# Reshaping a minibinder's interface with YbeY

The starting design is a 93-residue minibinder that lays its sheet against a largely hydrophobic loop of its target, endoribonuclease YbeY from Gammaproteobacteria. Its own loops and C-terminal tail reach onto the neighbouring strands and helices.

Target sequence: MTITIDLQIATDQSVPAAAQFQQWAEAALAELDEDAELTIRLVDTAESAELNEDYRGKSGPTNVLSFPFESPVPMTPVLLGDLVICSQVVLDEANTQGKAAEDHWAHMVVHGCLHLLGYDHLQDDEAEHMEALEISILQKLKINNPYIEQGPVK

Starting design: MKLEEIKKRELIGNSVAIIDVSPERVEEILEKNGISEEDIDGVIIRYKEGKPVIFIYFRKNLEKAKRLAKILREEGVKDENVVVIPAKVEGSR

Folding the sequences together gives this model.
Amino acid sequence: MTITIDLQIATDQSVPAAAQFQQWAEAALAELDEDAELTIRLVDTAESAELNEDYRGKSGPTNVLSFPFESPVPMTPVLLGDLVICSQVVLDEANTQGKAAEDHWAHMVVHGCLHLLGYDHLQDDEAEHMEALEISILQKLKINNPYIEQGPVK
Amino acid sequence: MKLEEIKKRELIGNSVAIIDVSPERVEEILEKNGISEEDIDGVIIRYKEGKPVIFIYFRKNLEKAKRLAKILREEGVKDENVVVIPAKVEGSR
Repeated sequence: MTITIDLQIATDQSVPAAAQFQQWAEAALAELDEDAELTIRLVDTAESAELNEDYRGKSGPTNVLSFPFESPVPMTPVLLGDLVICSQVVLDEANTQGKAAEDHWAHMVVHGCLHLLGYDHLQDDEAEHMEALEISILQKLKINNPYIEQGPVK
Repeated sequence: MKLEEIKKRELIGNSVAIIDVSPERVEEILEKNGISEEDIDGVIIRYKEGKPVIFIYFRKNLEKAKRLAKILREEGVKDENVVVIPAKVEGSR
């Protein structure tokens, strides 16, 4: 199984290396039996806010938007869709939550990839299931459970 | 315009899937109906069992996607070979 990422860097801010995005996506998508493609677009707050407003009707930027794609015909590689991740929001949240920035980036990629696979968190039981998957995947990446309140980083 | 040569990869959003219609035929239809590269936000061409599948993207404009689908059907493309795909979005807060 091969995961191909079209990484689009549309921000001047420092972002993780492409190899890190590859590692995180492969961990999140490990259950796939087929080759797959996705786009990860890294954006500033203006583009994030525009997309968040246009597609979700919410004001302001957000950390990750997932655009799942489902082809009307079966395809290989599978076209999973797109992630749009706002670098500034990720950095701000990592700082506020006392998390290493790299760990928060990994969580956003894993979270977005699960949405591309069709997981959701609109209902309480769906949210618990998706969070459990996120925790499991992140543990394999040596990243602490992101849903436990963090103390000051040592 | 040559669909294979379009480098625009703003693939977020609404699309039309065009199934088992050659890129050349789609290009003819677009040109006949005054649709240029600047009207399109992205193109993906893939092949399944040697038959083309073309996705044409309209990032913010579902009505452009619907209009293209209507044009394709008026030009004789079978209904089952044209699928409008509205964007789906999920977020985290």

The binder's sheet covers target Phe69, Pro72, Val73 and Met75. Binder Ile12, in an N-terminal loop, sits by target Phe67 and Asp82, while binder Arg59 and Lys60 form salt bridges to an acidic helix. The tail pairs its backbone with that of target Ser66.

All structures and effects on binding here are computational judgements from predicted complexes, not measurements. Each round makes one or more swaps in the incumbent, the best design so far.

## The sheet and its flanking loops

Round 1 tries V83I, on the binder's fourth strand, where valine rests against target Pro72. Predicted affinity is about the same, so the starting design stays. Isoleucine meets the same proline, and its extra carbon finds no new partner.

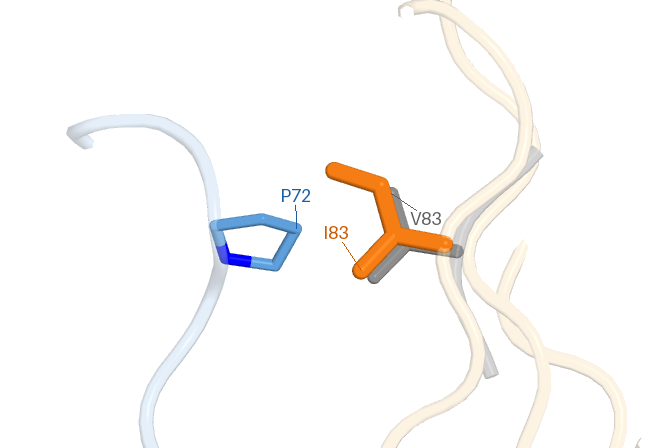
V83I beside target Pro72, with the old side chain in gray, the new one in orange and the target in blue. Dashes in these pictures mark polar contacts in a single prediction; the discussion ignores those that don't recur across predictions.

Round 2 combines R9K and Y57W. Binder Arg9 hydrogen-bonds through its backbone to target Gln8, and Tyr57, on the binder's third strand, lies against target Phe69. The pair is expected to enhance affinity and becomes the incumbent. Both new residues keep the old contacts. A broader ring may cover the phenylalanine better, but neither swap can be credited separately.

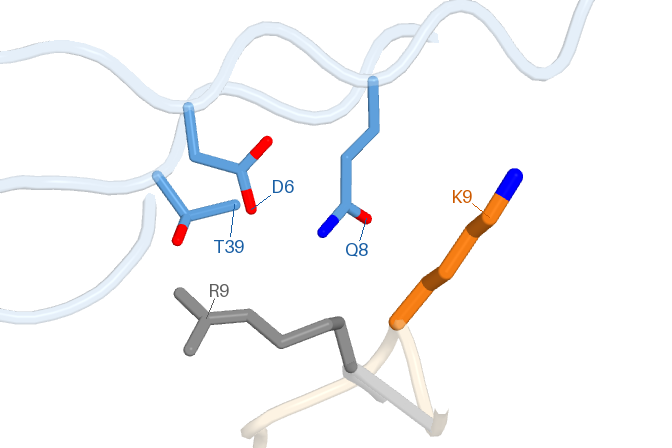
R9K with target Asp6, Gln8 and Thr39.

Round 3 makes F55Y on the third strand, where phenylalanine contacts target Phe69, Ser71 and Met75. The swap is predicted to be neutral and is dropped. Tyrosine adds a hydrogen bond to target Ser71 and trades Met75 for Leu79. The new bond may only repay the cost of taking the hydroxyl out of water.

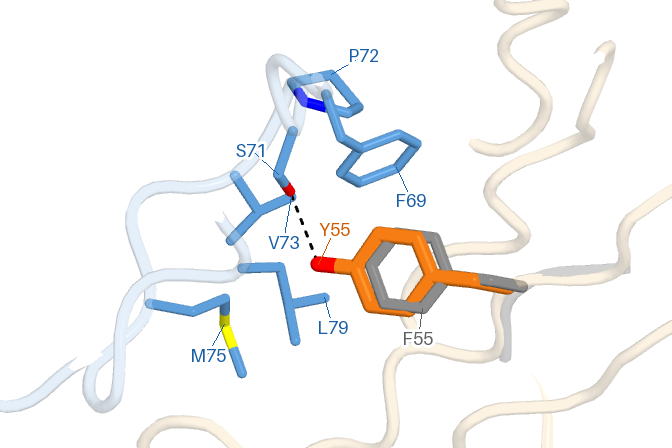
F55Y among target Phe69, Ser71, Met75 and Leu79.

Round 4 changes that same phenylalanine with F55V and adds K60M. Binder Lys60, in a loop, lies along target Asp54 and Tyr55, with a salt bridge to the former and a backbone hydrogen bond to the latter. Expected affinity hardly moves, and the incumbent stands. Valine retains only target Phe69, while methionine loses the polar bonds but spreads over target Glu50, Leu51, Asp54 and Tyr55. Both positions may be tolerant, or a gain may cancel a loss.

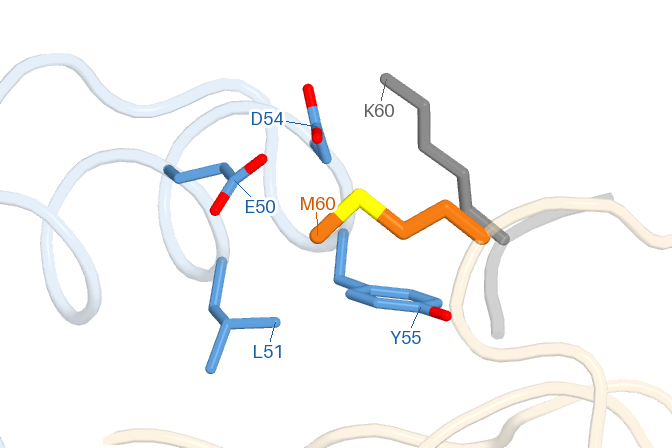
K60M along target Glu50, Leu51, Asp54 and Tyr55.

## The N-terminal loop and the tail

Round 5 pairs E10V with S92T. Binder Glu10 sits near the like charge of target Glu47, and binder Ser92 hydrogen-bonds to target Asn63. Together they are expected neither to help nor to hurt, and neither is kept. Valine only grazes target Arg41, while threonine preserves the hydrogen bond and leans on target Asn63 and His111. Relieving the repulsion is apparently not enough in this combination.

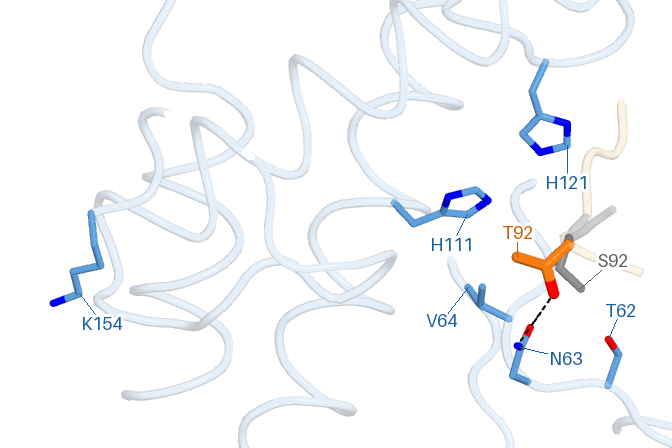
S92T near target Asn63, His111 and His121.

Round 6 replaces the same glutamate, still near target Glu47, with E10N alone. This is expected to help, and it joins the incumbent. Asparagine lightly contacts target Gln8, Arg41 and Asp82, and the backbone of binder Leu11 gains a hydrogen bond to target Asp82. Valine also removed the charge, so the likely difference is that a neutral amide suits this polar patch and lets the loop settle.

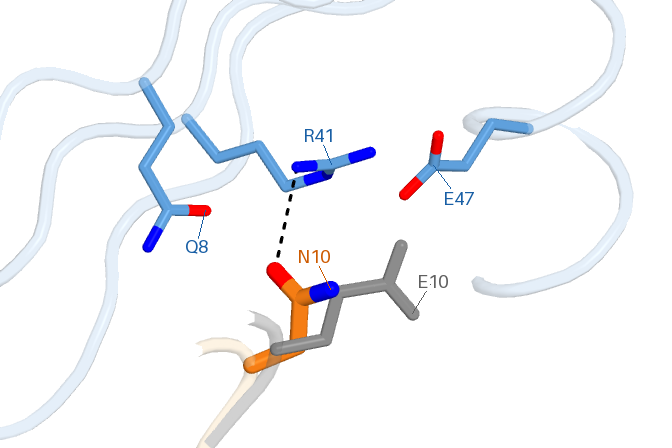
E10N with target Gln8, Arg41 and Glu47.

Round 7 reverses a charge in the tail with E90R. Binder Glu90 shares a backbone-to-backbone hydrogen bond with target Ser66 and rests on target His115. No real change in affinity is predicted, so glutamate stays. Arginine keeps both contacts and adds a salt bridge to target Asp120, perhaps too exposed to water to be worth much.

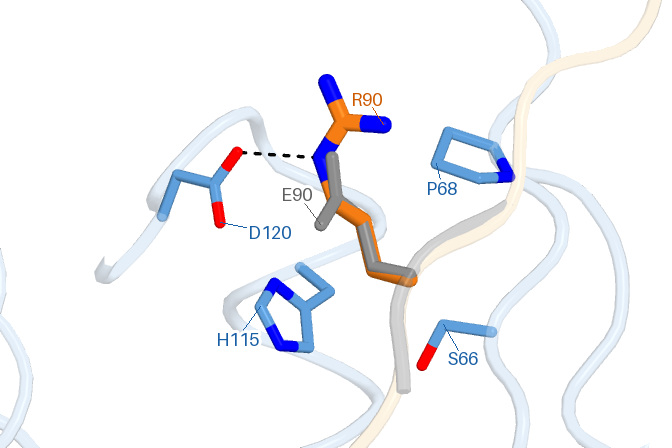
E90R beside target Ser66, His115 and Asp120.

Round 8 brings K9R and I12V. Binder Lys9 just brushes target Asp6, while binder Ile12 nestles among target Tyr55, Phe67 and Asp82. The swaps are expected to reduce affinity and are discarded. Arginine skims target Gln8. Valine loses target Tyr55 and gains a backbone hydrogen bond to Asp82, as binder Leu11 loses its own. A smaller side chain may underfill the site, though the return to arginine could also contribute.

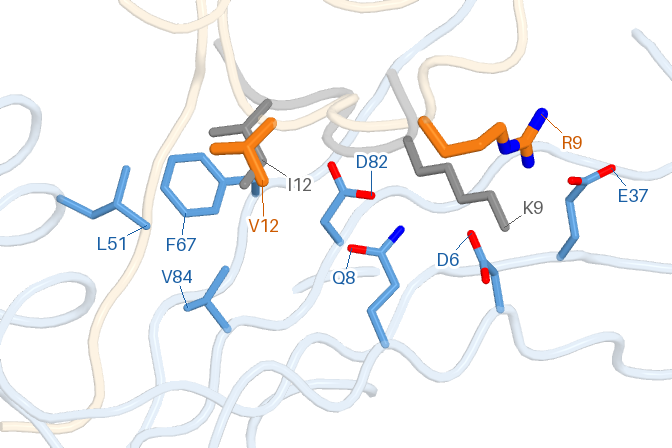
I12V and K9R with target Asp6, Gln8, Phe67 and Asp82.

## Around the target's proline-rich loop and histidines

Round 9 tests V53L with S92A. Val53, on the binder's third strand, touches target Val73, and binder Ser92 has its hydrogen bond to target Asn63. Predicted binding is level, leaving the incumbent in place. Leucine extends to target Met75, and alanine exchanges the serine's bond for a backbone one to target Arg56. Binder Ile19 and Phe55 each lose some hydrophobic contact, which may offset any gain.

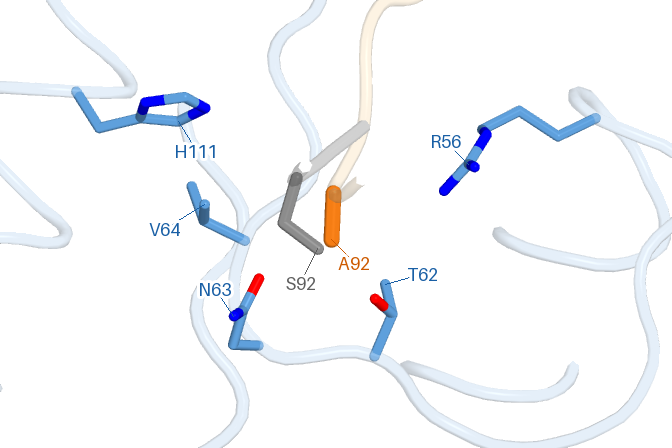
S92A near target Arg56, Asn63 and His111.

In round 10 the swap is K88L, at a tail lysine that lies on target Pro68 and forms a salt bridge with target Glu70. It makes little difference to expected affinity and is not retained. Leucine lies against both residues, suggesting that nonpolar contact can stand in for this ion pair.

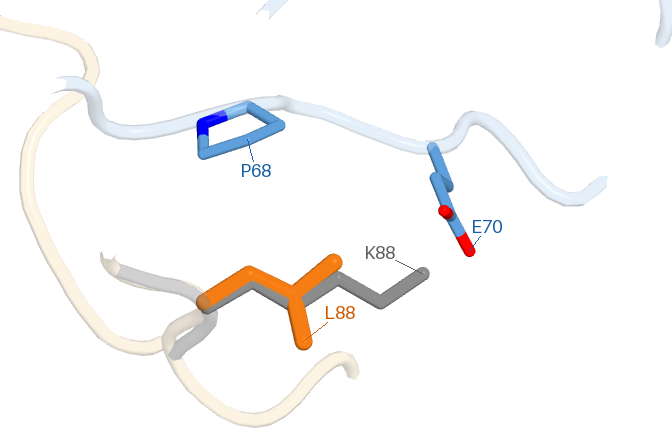
K88L beside target Pro68 and Glu70.

Round 11 joins I19K to R93H. Ile19, on the binder's first strand, contacts target Val73, and the binder's terminal Arg93 scarcely reaches target His121. The combination is expected to hurt, so the incumbent holds. Lysine still meets target Val73, while histidine tucks against target His107, Met108, His111 and Tyr147, with hydrogen bonds to Tyr147 and Asn63. Those added contacts do not explain the decline. Placing a charge against a valine may be costly, but the two swaps are not separated.

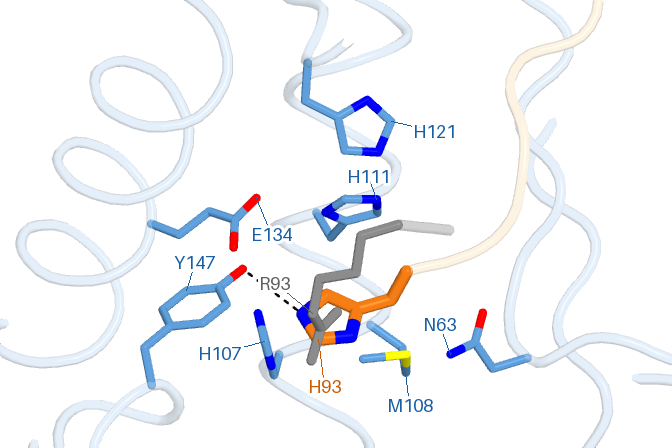
R93H among target Asn63, His107, Met108, His111 and Tyr147.

## The Asp82 and Val73 patches of the target

Round 12 makes L11N, where the binder's leucine hydrogen-bonds through its backbone to target Asp82. Reduced affinity is expected, and leucine stays. The backbone bond survives, binder Ser92 gains contact with target His111, and binder Phe55 loses target Leu79. A short polar side chain may lack the hydrocarbon that supports packing nearby.

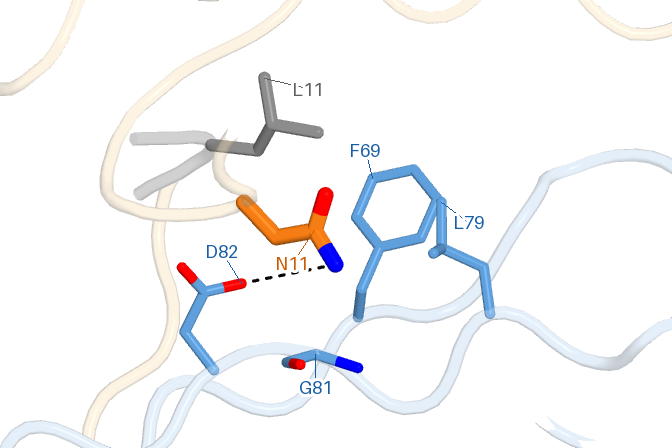
L11N with target Phe69, Leu79, Gly81 and Asp82.

Round 13 tries I19P, again at the isoleucine facing target Val73. It is expected to hurt and is set aside. Proline keeps that contact, but farther off binder Lys60 loses its hold on target Tyr55, and binder Arg59 comes near the like charge of target Arg41. Proline fits strands poorly and may shift how the sheet sits. Together with the lysine variant, this suggests a preference for a nonpolar, strand-friendly residue.

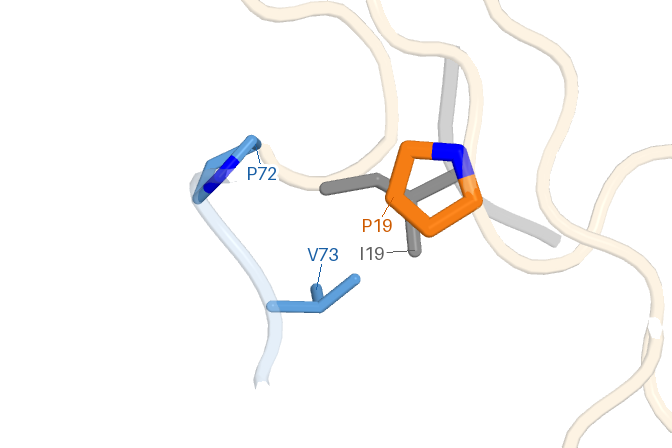
I19P beside target Pro72 and Val73.

Round 14 returns to binder Leu11 and its backbone bond to target Asp82, this time with L11K. The swap is expected to enhance affinity and gives a new incumbent. Lysine keeps the backbone bond, stretches over target Gly81 and Asp82, forms a salt bridge with that aspartate and hydrogen-bonds to target Thr39. It probably offers both the hydrocarbon that asparagine lacks and the charged tip that leucine lacks.

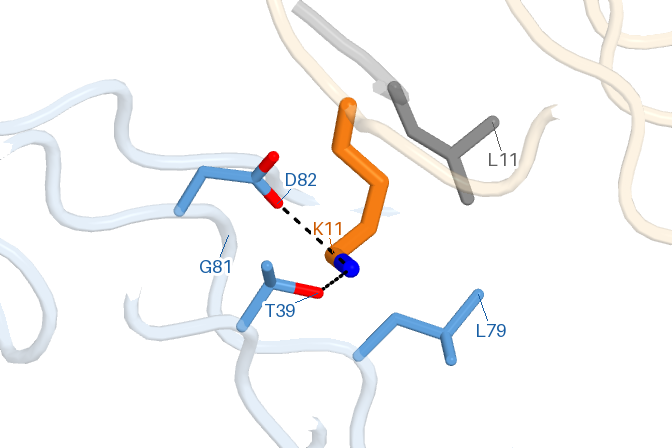
L11K with target Thr39, Gly81 and Asp82.

## The tail along target Ser66

Round 15 introduces E90F. Besides pairing with the backbone of target Ser66 and touching His115, the binder's glutamate sits near the negative charge of target Asp120. Modelled affinity is essentially unchanged, and the swap is left out. Phenylalanine keeps the backbone bond and covers target Pro68, His115 and Asp120. Acidic, basic and aromatic residues fare alike here, so the side chain seems to matter little.

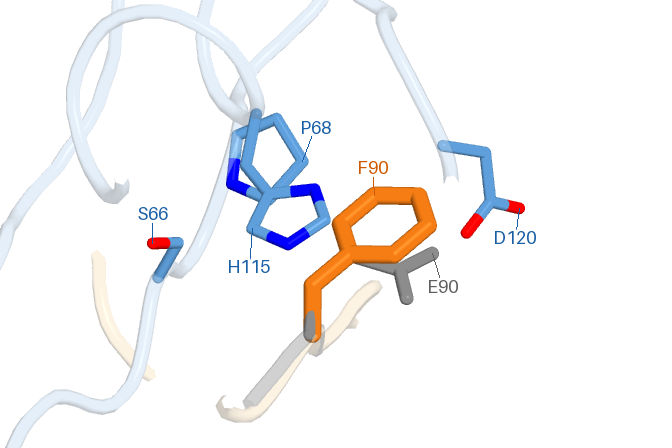
E90F near target Ser66, Pro68, His115 and Asp120.

Round 16 combines I12P and E90P. Binder Ile12 contacts target Tyr55, Phe67 and Asp82, and binder Glu90 still pairs with target Ser66 and rests on His115. These swaps are expected to reduce affinity sharply, and the incumbent remains.

Binder Pro90 has no backbone NH to donate, loses the Ser66 bond and moves to target Tyr55, Arg56, Leu65 and Phe67. Binder Pro12 trades target Tyr55 for Val84, and binder Asn10 loses the hydrogen bonds it makes to target Gln8 and Asp82 in the incumbent. Both segments appear disturbed, so the blame cannot be assigned to either proline alone.

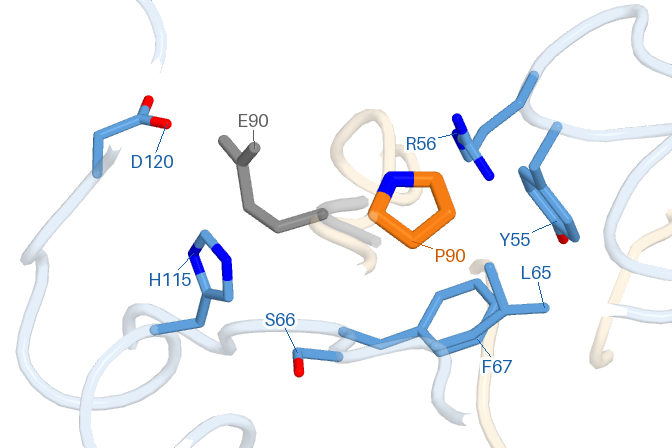
E90P with target Tyr55, Arg56, Leu65, Ser66 and Phe67.

## The whole interface

The best design is the incumbent from round 14, carrying R9K, E10N, L11K and Y57W. Its complex is confidently predicted, and its expected affinity is far better than that of the start.

Final design: MKLEEIKKKNKIGNSVAIIDVSPERVEEILEKNGISEEDIDGVIIRYKEGKPVIFIWFRKNLEKAKRLAKILREEGVKDENVVVIPAKVEGSR

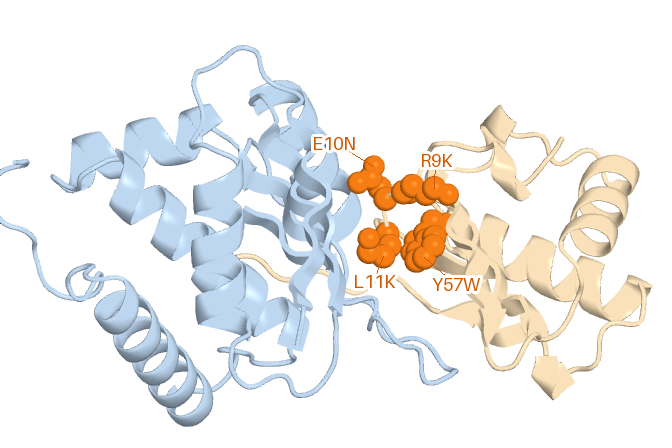
The final complex, with the target in pale blue, the binder in pale orange and side chains that differ from the start as orange spheres.

Against YbeY, the predictions most clearly favor a binder loop that complements target Gln8, Thr39 and Asp82. That means a neutral amide at binder position 10 and a long, positive side chain at 11, probably followed by a hydrophobic residue of isoleucine's size at 12. Binder Lys9 and Trp57 are favored as a pair.

On the sheet, the predictions favor a nonpolar face toward target Phe69, Pro72 and Val73, with isoleucine retained at binder position 19. In the tail, the backbone pairing with target Ser66 appears to count for more than the side chain at binder position 90. The swaps tried at binder positions 53, 55, 60, 83, 88 and 92 bring no predicted gain, even where they add contacts.

The predictions argue against asparagine at binder position 11 and proline at 19. On the less direct evidence of paired swaps, they also advise against a charge at 19, a smaller residue at 12 and, above all, prolines at 12 and 90 together.